# Fitting a nanobody to a nucleoside 2-deoxyribosyltransferase

The target is a nucleoside 2-deoxyribosyltransferase, an enzyme that moves deoxyribose between nucleobases; the chain used here may be only one domain of it. The binder is a nanobody, a single antibody domain that makes contact mainly through three loops, CDR1, CDR2 and CDR3. The structures and binding outcomes below are computer estimates based on predicted interfaces, and none has been measured.

Target sequence: MSGFNFNDGSKKMIMVCGATTYDDPFGWQEDVSDEYPDYDFINPYQIGDDVDDPYDNPDEIMEPVVDKMKDVDGLLVSWQDDAFLVGAVVYMYEAFKRDIPIVIWYQGKRDKMQIPLSWMMHSYHSDRDTAIRVLLARLGDKSVLVDEI

Starting nanobody: QVQLVESGGGLVQAGGSLRLSCAASGNIYDLSLMGWYRQTPGSQRELVATIVSGSRGGAGNTNYVDSVKGRFTISGDNAKNTVYLQMSSLKPEDTAVYYCNLADIDLGKLSIYNYWGQGTQVTVSS

Structure prediction before any mutation:
Amino acid sequence: MSGFNFNDGSKKMIMVCGATTYDDPFGWQEDVSDEYPDYDFINPYQIGDDVDDPYDNPDEIMEPVVDKMKDVDGLLVSWQDDAFLVGAVVYMYEAFKRDIPIVIWYQGKRDKMQIPLSWMMHSYHSDRDTAIRVLLARLGDKSVLVDEI
Amino acid sequence: QVQLVESGGGLVQAGGSLRLSCAASGNIYDLSLMGWYRQTPGSQRELVATIVSGSRGGAGNTNYVDSVKGRFTISGDNAKNTVYLQMSSLKPEDTAVYYCNLADIDLGKLSIYNYWGQGTQVTVSS
């Protein structure tokens, strides 16, 4: 059964990036993709080709992802307190400049949230499913919400 | 409670233009999805266009049904809590009662409160 689309026939694209808690960065993306089949979820490692020597070829790693942001409708960022996720910050800034909604699945303490994250994000949530549903609601998806009437 | 008042409907010749307005009053939670739907006798109400707005989310994400893309434009004025549907290149098949919808989104509960206007008739003569 086809999922929720805004009658234009194309799926909206969600980029996922940032830290993983359990060293399985693709496992949770697959679960989310199965749960929300009306959306395309991508991560930076799925973009561009493998690079043998990333220190000698940083543009072959970063430029394809930055360029892909033009096709992204929402950005979901996984973040924890001690993360050094410079790439994710670049992707957040690209999304921010394009007015793409940014929601953080934040697994850290509130008083440790870094200023640039607070500046660029629309919201953050400790629960992953909540973060995803909020992001999709910001894209206009009513189906992820409960009708309270 | 939120109340919606539509205006701007009427009779127009094919190829012409109309601008619908929908003014919302009352308290709105975090985010709203406003939109226009239309209905002809004997049919279900169908989506025409939506726009997402909110206190922190600037104007932005719009969606349209394929049959109106390029001809209709939805826009908003947050200061007036009003959305507009600019309708151009109107065709007789656009004839319908147009209803404004506001889905008031409570992001804390992940829930919606739906509100509907009374409807405004748009008639496009050939």

Residues are numbered in order along each chain, not by an antibody scheme.

The site centres on a target helix carrying T130, R133, V134 and R138, then runs past K142 to a tail of L145, V146, D147 and E148. Nearby loops add H122 and, near the start of the chain, D8. So the surface mixes greasy patches with positive charge (R133, R138, K142) and negative charge (D147, E148). In the starting model, the nanobody's L31 and V52 lie against R138, L33 against G140 and K142, and CDR3 runs along the helix and tail.

## CDR3 along the helix, with CDR1 beside it

Problem: Can larger side chains fill this surface better? The first candidate carries L31->W, G57->F, L107->Y and S111->Q. In the starting design L31 touches R138, L107 touches V134, S111 touches V146 and E148, and G57 has no steady contact.

Solution: The set is predicted to be damaging, so the starting design remains the best design so far. The model gives no reliable placement for the new side chains. Too much added bulk is a possible reason, but the four edits can't be separated.

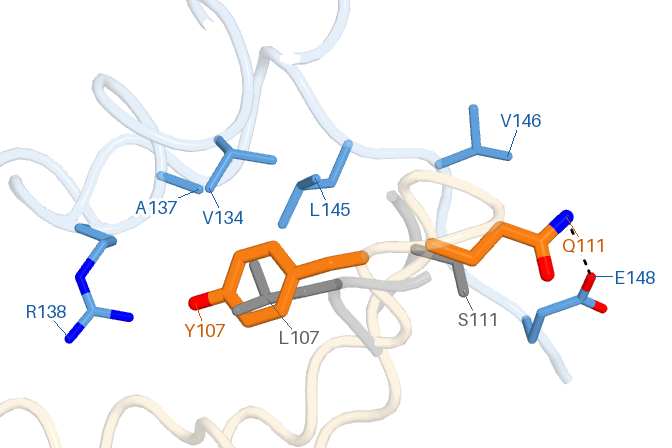
The edits L107->Y and S111->Q near target V134, R138, V146 and E148, with old side chains gray, new ones orange and target residues blue. The close-ups each come from a single predicted structure, whose polar contacts are dashed; some don't hold up in repeat predictions, and the text doesn't count them.

Problem: Does positive charge suit CDR3? This candidate has L110->K and Y113->R. L110 sits against T130, R133 and L145, and its backbone pairs with that of V146; Y113 rests on E148.

Solution: Predicted binding is weaker, and neither edit is kept. The new contacts can't be read with confidence. K110 would bring a positive charge towards R133, also positive, which may be part of the trouble.

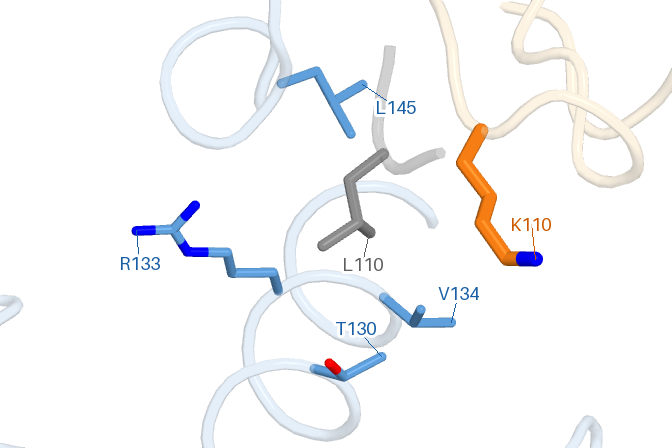
The edit L110->K, laid onto the earlier design's pose, near target T130, R133, V134 and L145.

Problem: What if position 110 becomes small and polar instead? The candidate combines L110->T with L31->W, L33->I and S111->H. The old residues are the leucine between helix and tail, L31 on R138, L33 on G140 and K142, and S111 on V146 and E148.

Solution: This combination, too, is predicted to be damaging, and the best design so far stands. The pose is uncertain. Threonine is more polar than leucine, so it may suit the greasy contact with L145 less well, though any of the four edits could be responsible.

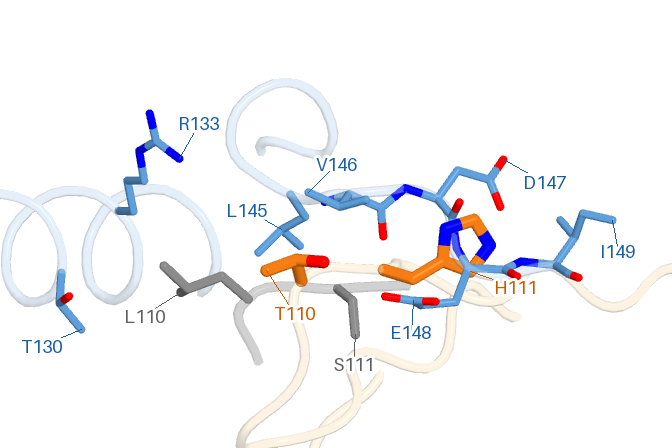
The edits L110->T and S111->H, laid onto the earlier design's pose, near target T130, R133, L145, V146 and E148.

Problem: How much do two other greasy contacts matter? Here the edits are L33->Q and I105->A. L33 covers G140 and K142, while I105 meets L145.

Solution: Predicted binding drops again, and both original residues stay. No dependable contacts are modelled for the replacements. One edit adds polarity and the other removes bulk, so a loss of greasy contact is a fair inference, but the pair doesn't show which edit matters more.

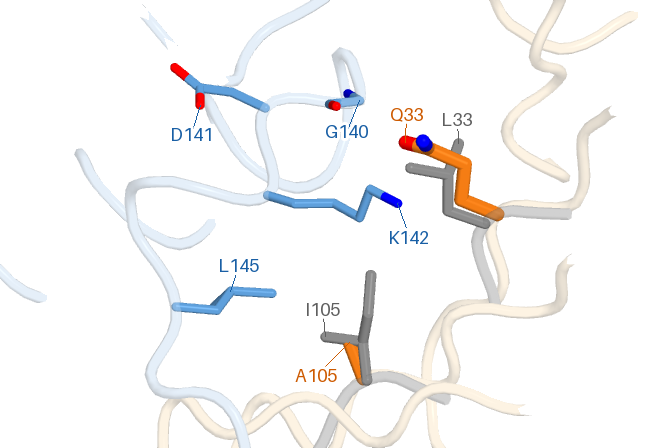
The edits L33->Q and I105->A near target G140, K142 and L145.

## Contacts with K142 and R138

Problem: Can a subtle change of shape matter? This candidate has one edit, I112->L. I112 touches K142 and L145, and its backbone pairs with those of V146 and E148.

Solution: The edit is predicted to be advantageous, and L112 is carried forward. It keeps all those contacts and adds D147. Elsewhere, R56 now meets H122 and A103 meets K142. Leucine is as large and greasy as isoleucine but branches differently, so a better fit is the likely reason.

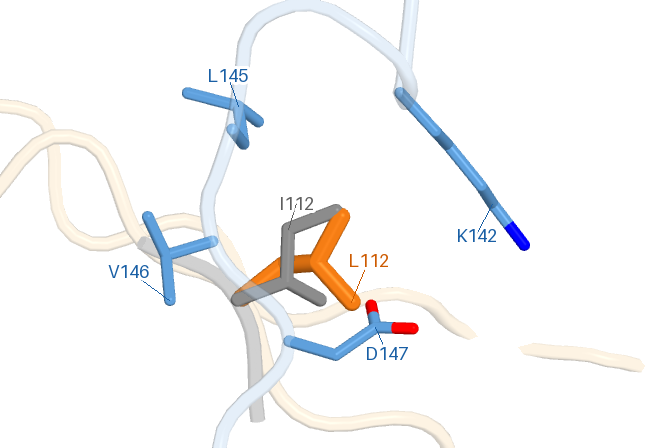
The edit I112->L near target K142, L145, V146 and D147.

Problem: R138 is positive, so would an acid facing it help? The candidate carries V52->E alone, replacing a valine in CDR2 that lies against R138.

Solution: The edit is predicted to be strongly damaging, and V52 stays. The new side chain has no trustworthy placement, so the contacts don't explain the result. Opposite charge evidently doesn't rescue it in the model; perhaps the small, greasy valine suits this spot better than a charged residue.

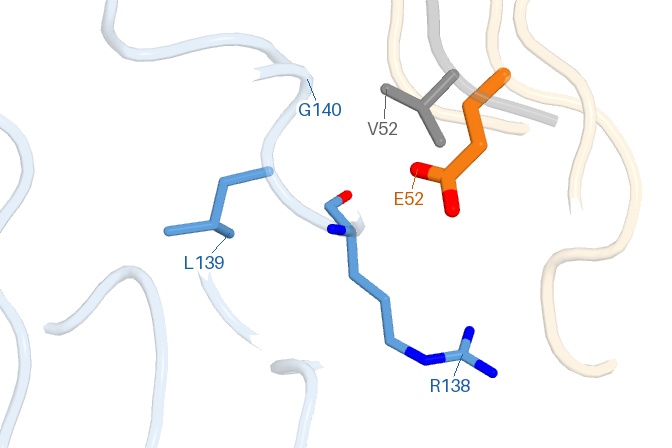
The edit V52->E near target R138, L139 and G140.

## CDR1 and CDR2 meet CDR3

Problem: Are other greasy side chains as good as the present ones? This candidate carries L33->F, G58->I, L107->F and L110->M. L33 sits on G140 and K142, L107 on V134, and L110 on T130, R133, V134 and L145; G58 has no steady contact.

Solution: Predicted binding is weaker, and the best design so far is unchanged. The new arrangement is unclear. All four edits are greasy, so greasiness alone is not enough; size or shape may be at fault, but no single edit can be blamed.

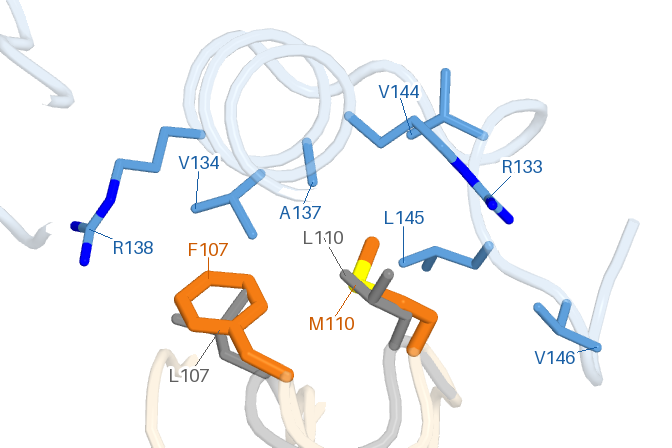
The edits L107->F and L110->M near target R133, V134, R138 and L145.

Problem: What does R56 contribute? The candidate has R56->L with L33->S and L107->E. The R56 side chain hydrogen-bonds to the backbone of M120 and M121 and touches H122. L33 covers G140 and K142, and L107 meets V134.

Solution: The trio is predicted to be severely damaging, and none of it is kept. No firm contacts replace the old ones. Leucine's side chain can't form the hydrogen bonds arginine made, a plausible part of the loss, though the other two edits also swap greasy residues for polar or charged ones.

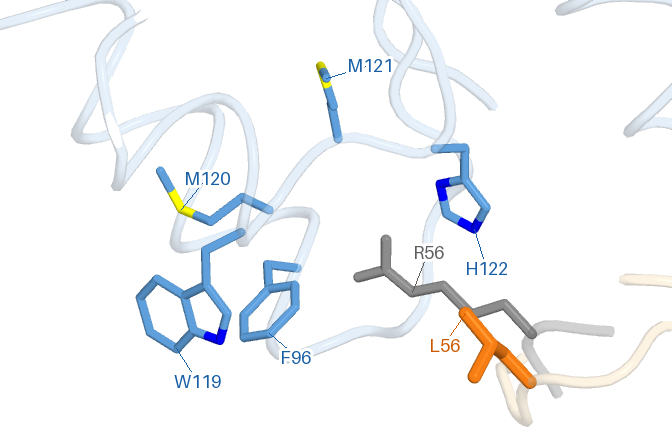
The edit R56->L, laid onto the earlier design's pose, near target F96, W119, M120, M121 and H122.

Problem: Does position 112 tolerate a return to isoleucine in new company? The edits are L112->I, L33->P and Y113->V. L112 touches K142, L145 and D147, L33 touches G140 and K142, and Y113 lies on E148 and I149.

Solution: Predicted binding is much weaker, so L112, L33 and Y113 remain. The model doesn't settle on a pose. Undoing the leucine at 112 probably costs something, since that edit helped on its own, but the other two may well add to the loss.

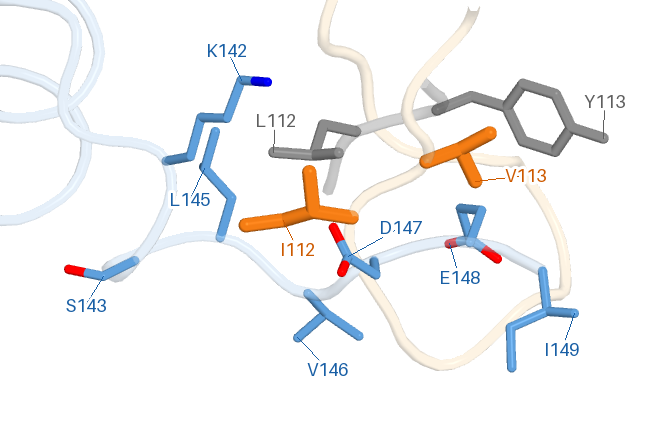
The edits L112->I and Y113->V, laid onto the earlier design's pose, near target K142, L145, V146, D147 and E148.

## The tail, the helix and the H122 loop

Problem: Can an acid make more of K142? This candidate carries N114->E and S111->G. N114 hydrogen-bonds to K142, and S111 touches V146 and E148.

Solution: The pair is predicted to be damaging, so neither edit is adopted. E114 does form a salt bridge with K142, but G111 loses its steady contact with the tail. Glycine has no side chain to offer there, which may outweigh the new charge pairing.

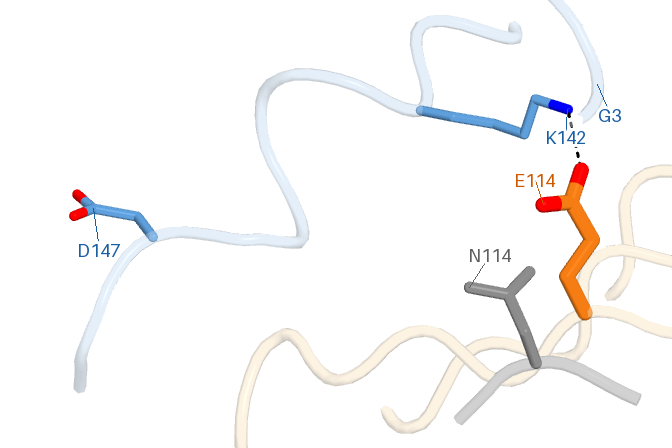
The edit N114->E near target G3, K142 and D147.

Problem: Can the edges of the interface do more while its greasy residues change shape? The edits are S32->R, L33->I, S55->K and L110->V. S32 and S55 have no steady contact. L33 sits on G140 and K142, and L110 on T130, R133, V134 and L145.

Solution: Predicted binding is stronger, and all four edits are kept. The K55 side chain hydrogen-bonds to the backbone of M121 and touches H122. I33 keeps its predecessor's contacts; V110 keeps T130, R133 and the backbone pairing with V146. R32 still touches nothing steadily. The long, polar reach of K55 is the clearest gain, but the edits came together.

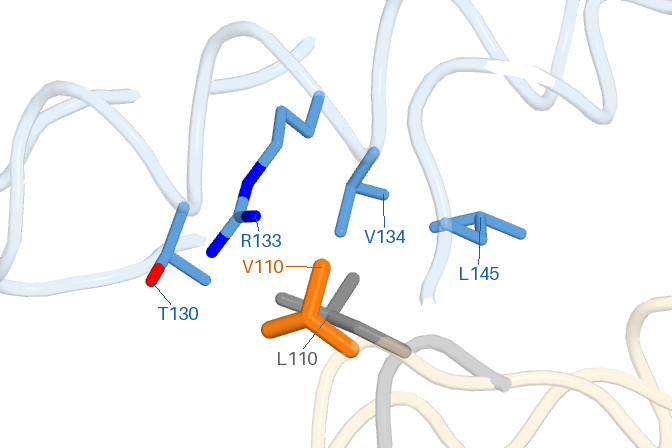
The edit L110->V near target T130, R133, V134 and L145.

Problem: Does a reshaped greasy residue suit V134? The candidate has L107->I and G108->K. L107 touches V134, while G108 has no steady contact.

Solution: The pair is predicted to be advantageous, and both edits are carried forward. I107 keeps V134 and adds H125, whereas K108 still finds no steady partner. The wider contact of I107 is the likelier reason, though K108 can't be ruled out.

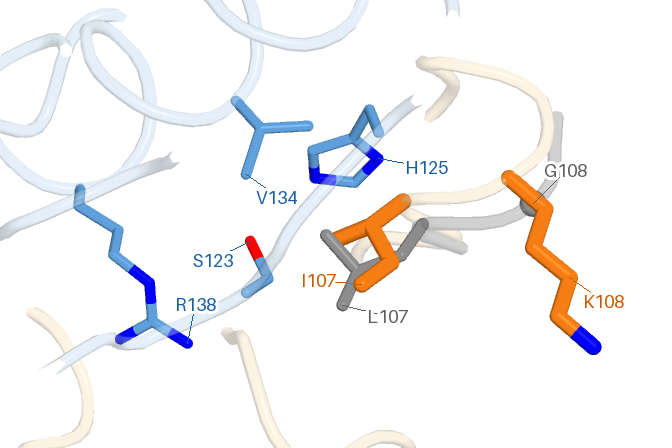
The edits L107->I and G108->K near target S123, H125, V134 and R138.

Problem: Would a shorter acid serve K142, with a slightly larger residue beside it? The edits are N114->D and S111->T. N114 now only grazes K142 and D147, while S111 rests on V146 and E148.

Solution: Predicted binding is weaker, and the best design so far stands. D114 gains a salt bridge with K142, but T111 loses steady contact, Y37 loses its hydrogen bond to K142, and K55 loses those to the backbone of W119 and M121. These scattered losses may outweigh the charge pairing.

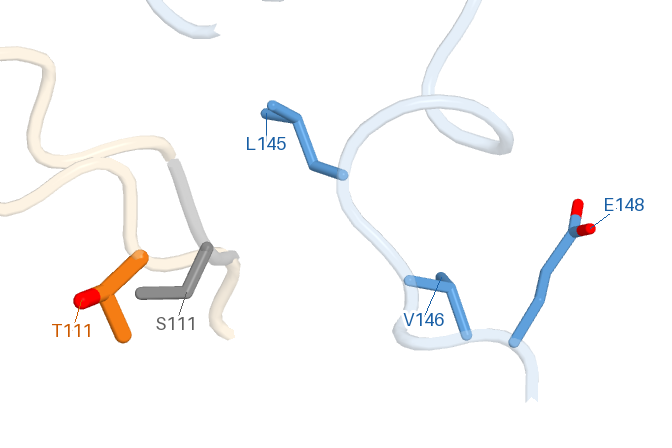
The edit S111->T near target L145, V146 and E148.

## From R138 to the end of the tail

Problem: How particular are positions 33 and 52? The candidate combines I33->L, V52->P and Y113->W. I33 covers G140 and K142, V52 lies against R138, and Y113 meets E148.

Solution: The set is predicted to be highly damaging, and all three residues stay. No reliable contacts emerge. Proline is more rigid than valine, which may disturb CDR2, but the edits can't be told apart.

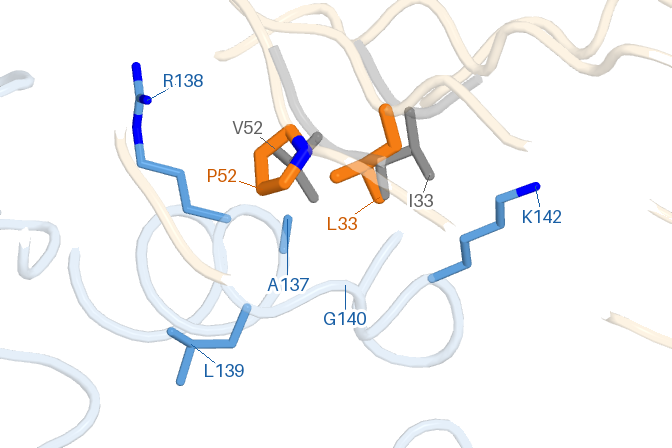
The edits I33->L and V52->P near target R138, L139, G140 and K142.

Problem: Can several contacts be trimmed or recharged at once? The edits are L31->A, R56->I, N101->D and L112->I. L31 touches R138, R56 touches F96, N101 hydrogen-bonds to K142, and L112 sits on K142, L145 and D147.

Solution: Predicted binding is far weaker, and nothing is carried forward. The new contacts remain unresolved. Alanine is much smaller than leucine and probably covers less of R138, but that is only one of four possible causes.

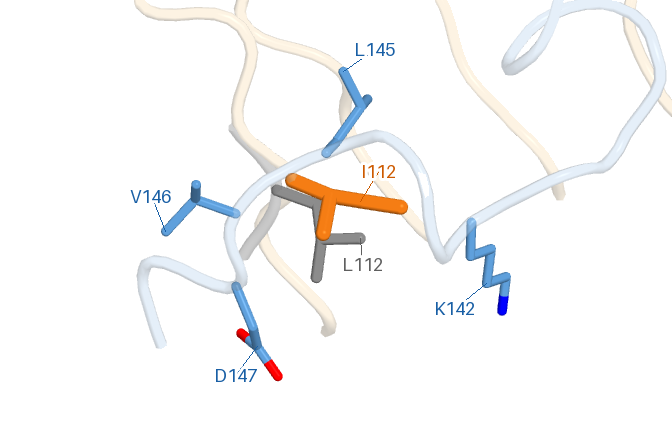
The edit L112->I near target K142, L145, V146 and D147.

Problem: Does a positive residue near E148 change the picture? This candidate has Y113->K together with S111->T and N114->D. Y113 rests on E148, S111 on V146 and E148, and N114 grazes K142 and D147.

Solution: The trio is predicted to be advantageous, and all three edits are kept. T111 touches V146 and hydrogen-bonds to E148, while D114 forms a salt bridge with K142 despite the like charge of D147 nearby. K113 only grazes E148, and L112 loses D147. The other two edits failed without Y113->K, so lysine seems to matter here, perhaps through its charge opposite E148.

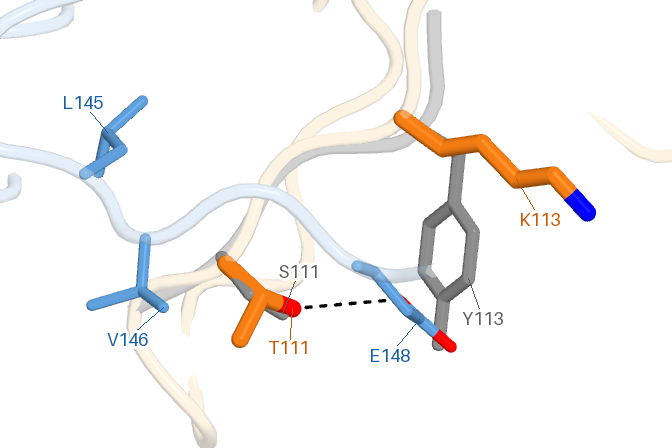
The edits S111->T and Y113->K near target L145, V146 and E148.

This last candidate is the overall best, and its predicted binding is far stronger than that of the starting design.

Final nanobody: QVQLVESGGGLVQAGGSLRLSCAASGNIYDLRIMGWYRQTPGSQRELVATIVSGKRGGAGNTNYVDSVKGRFTISGDNAKNTVYLQMSSLKPEDTAVYYCNLADIDIKKVTLKDYWGQGTQVTVSS

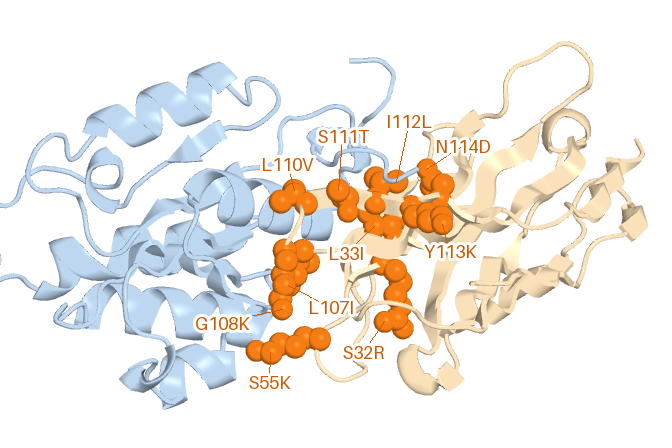
The whole final complex, with the target pale blue, the nanobody pale orange and the side chains that differ from the start as orange spheres.

## What this target wants from a binder

The predictions favor a greasy CDR3 core along the helix and tail. Position 112 wants leucine, the clearest lesson because that edit was tried alone. Isoleucine at 107 and valine at 110 are favored, though each arrived with other edits; aromatic or acidic residues at 107, and lysine, threonine or methionine at 110, appear only in losing sets.

Around R138 and K142, the binder does best with L31, V52 and a leucine or isoleucine at 33. An acid at 52 is the clearest thing to avoid, since it failed badly alone. Polar residues, proline and phenylalanine at 33 all sit in losing combinations.

At the edges, polar side chains earn their place when they find partners. K55 reaches the backbone of W119 and M121, and D114 pairs with K142. Yet an acid at 114 fell short in two sets, so a salt bridge alone is no guarantee. It is favored alongside T111 and K113, near the acidic E148.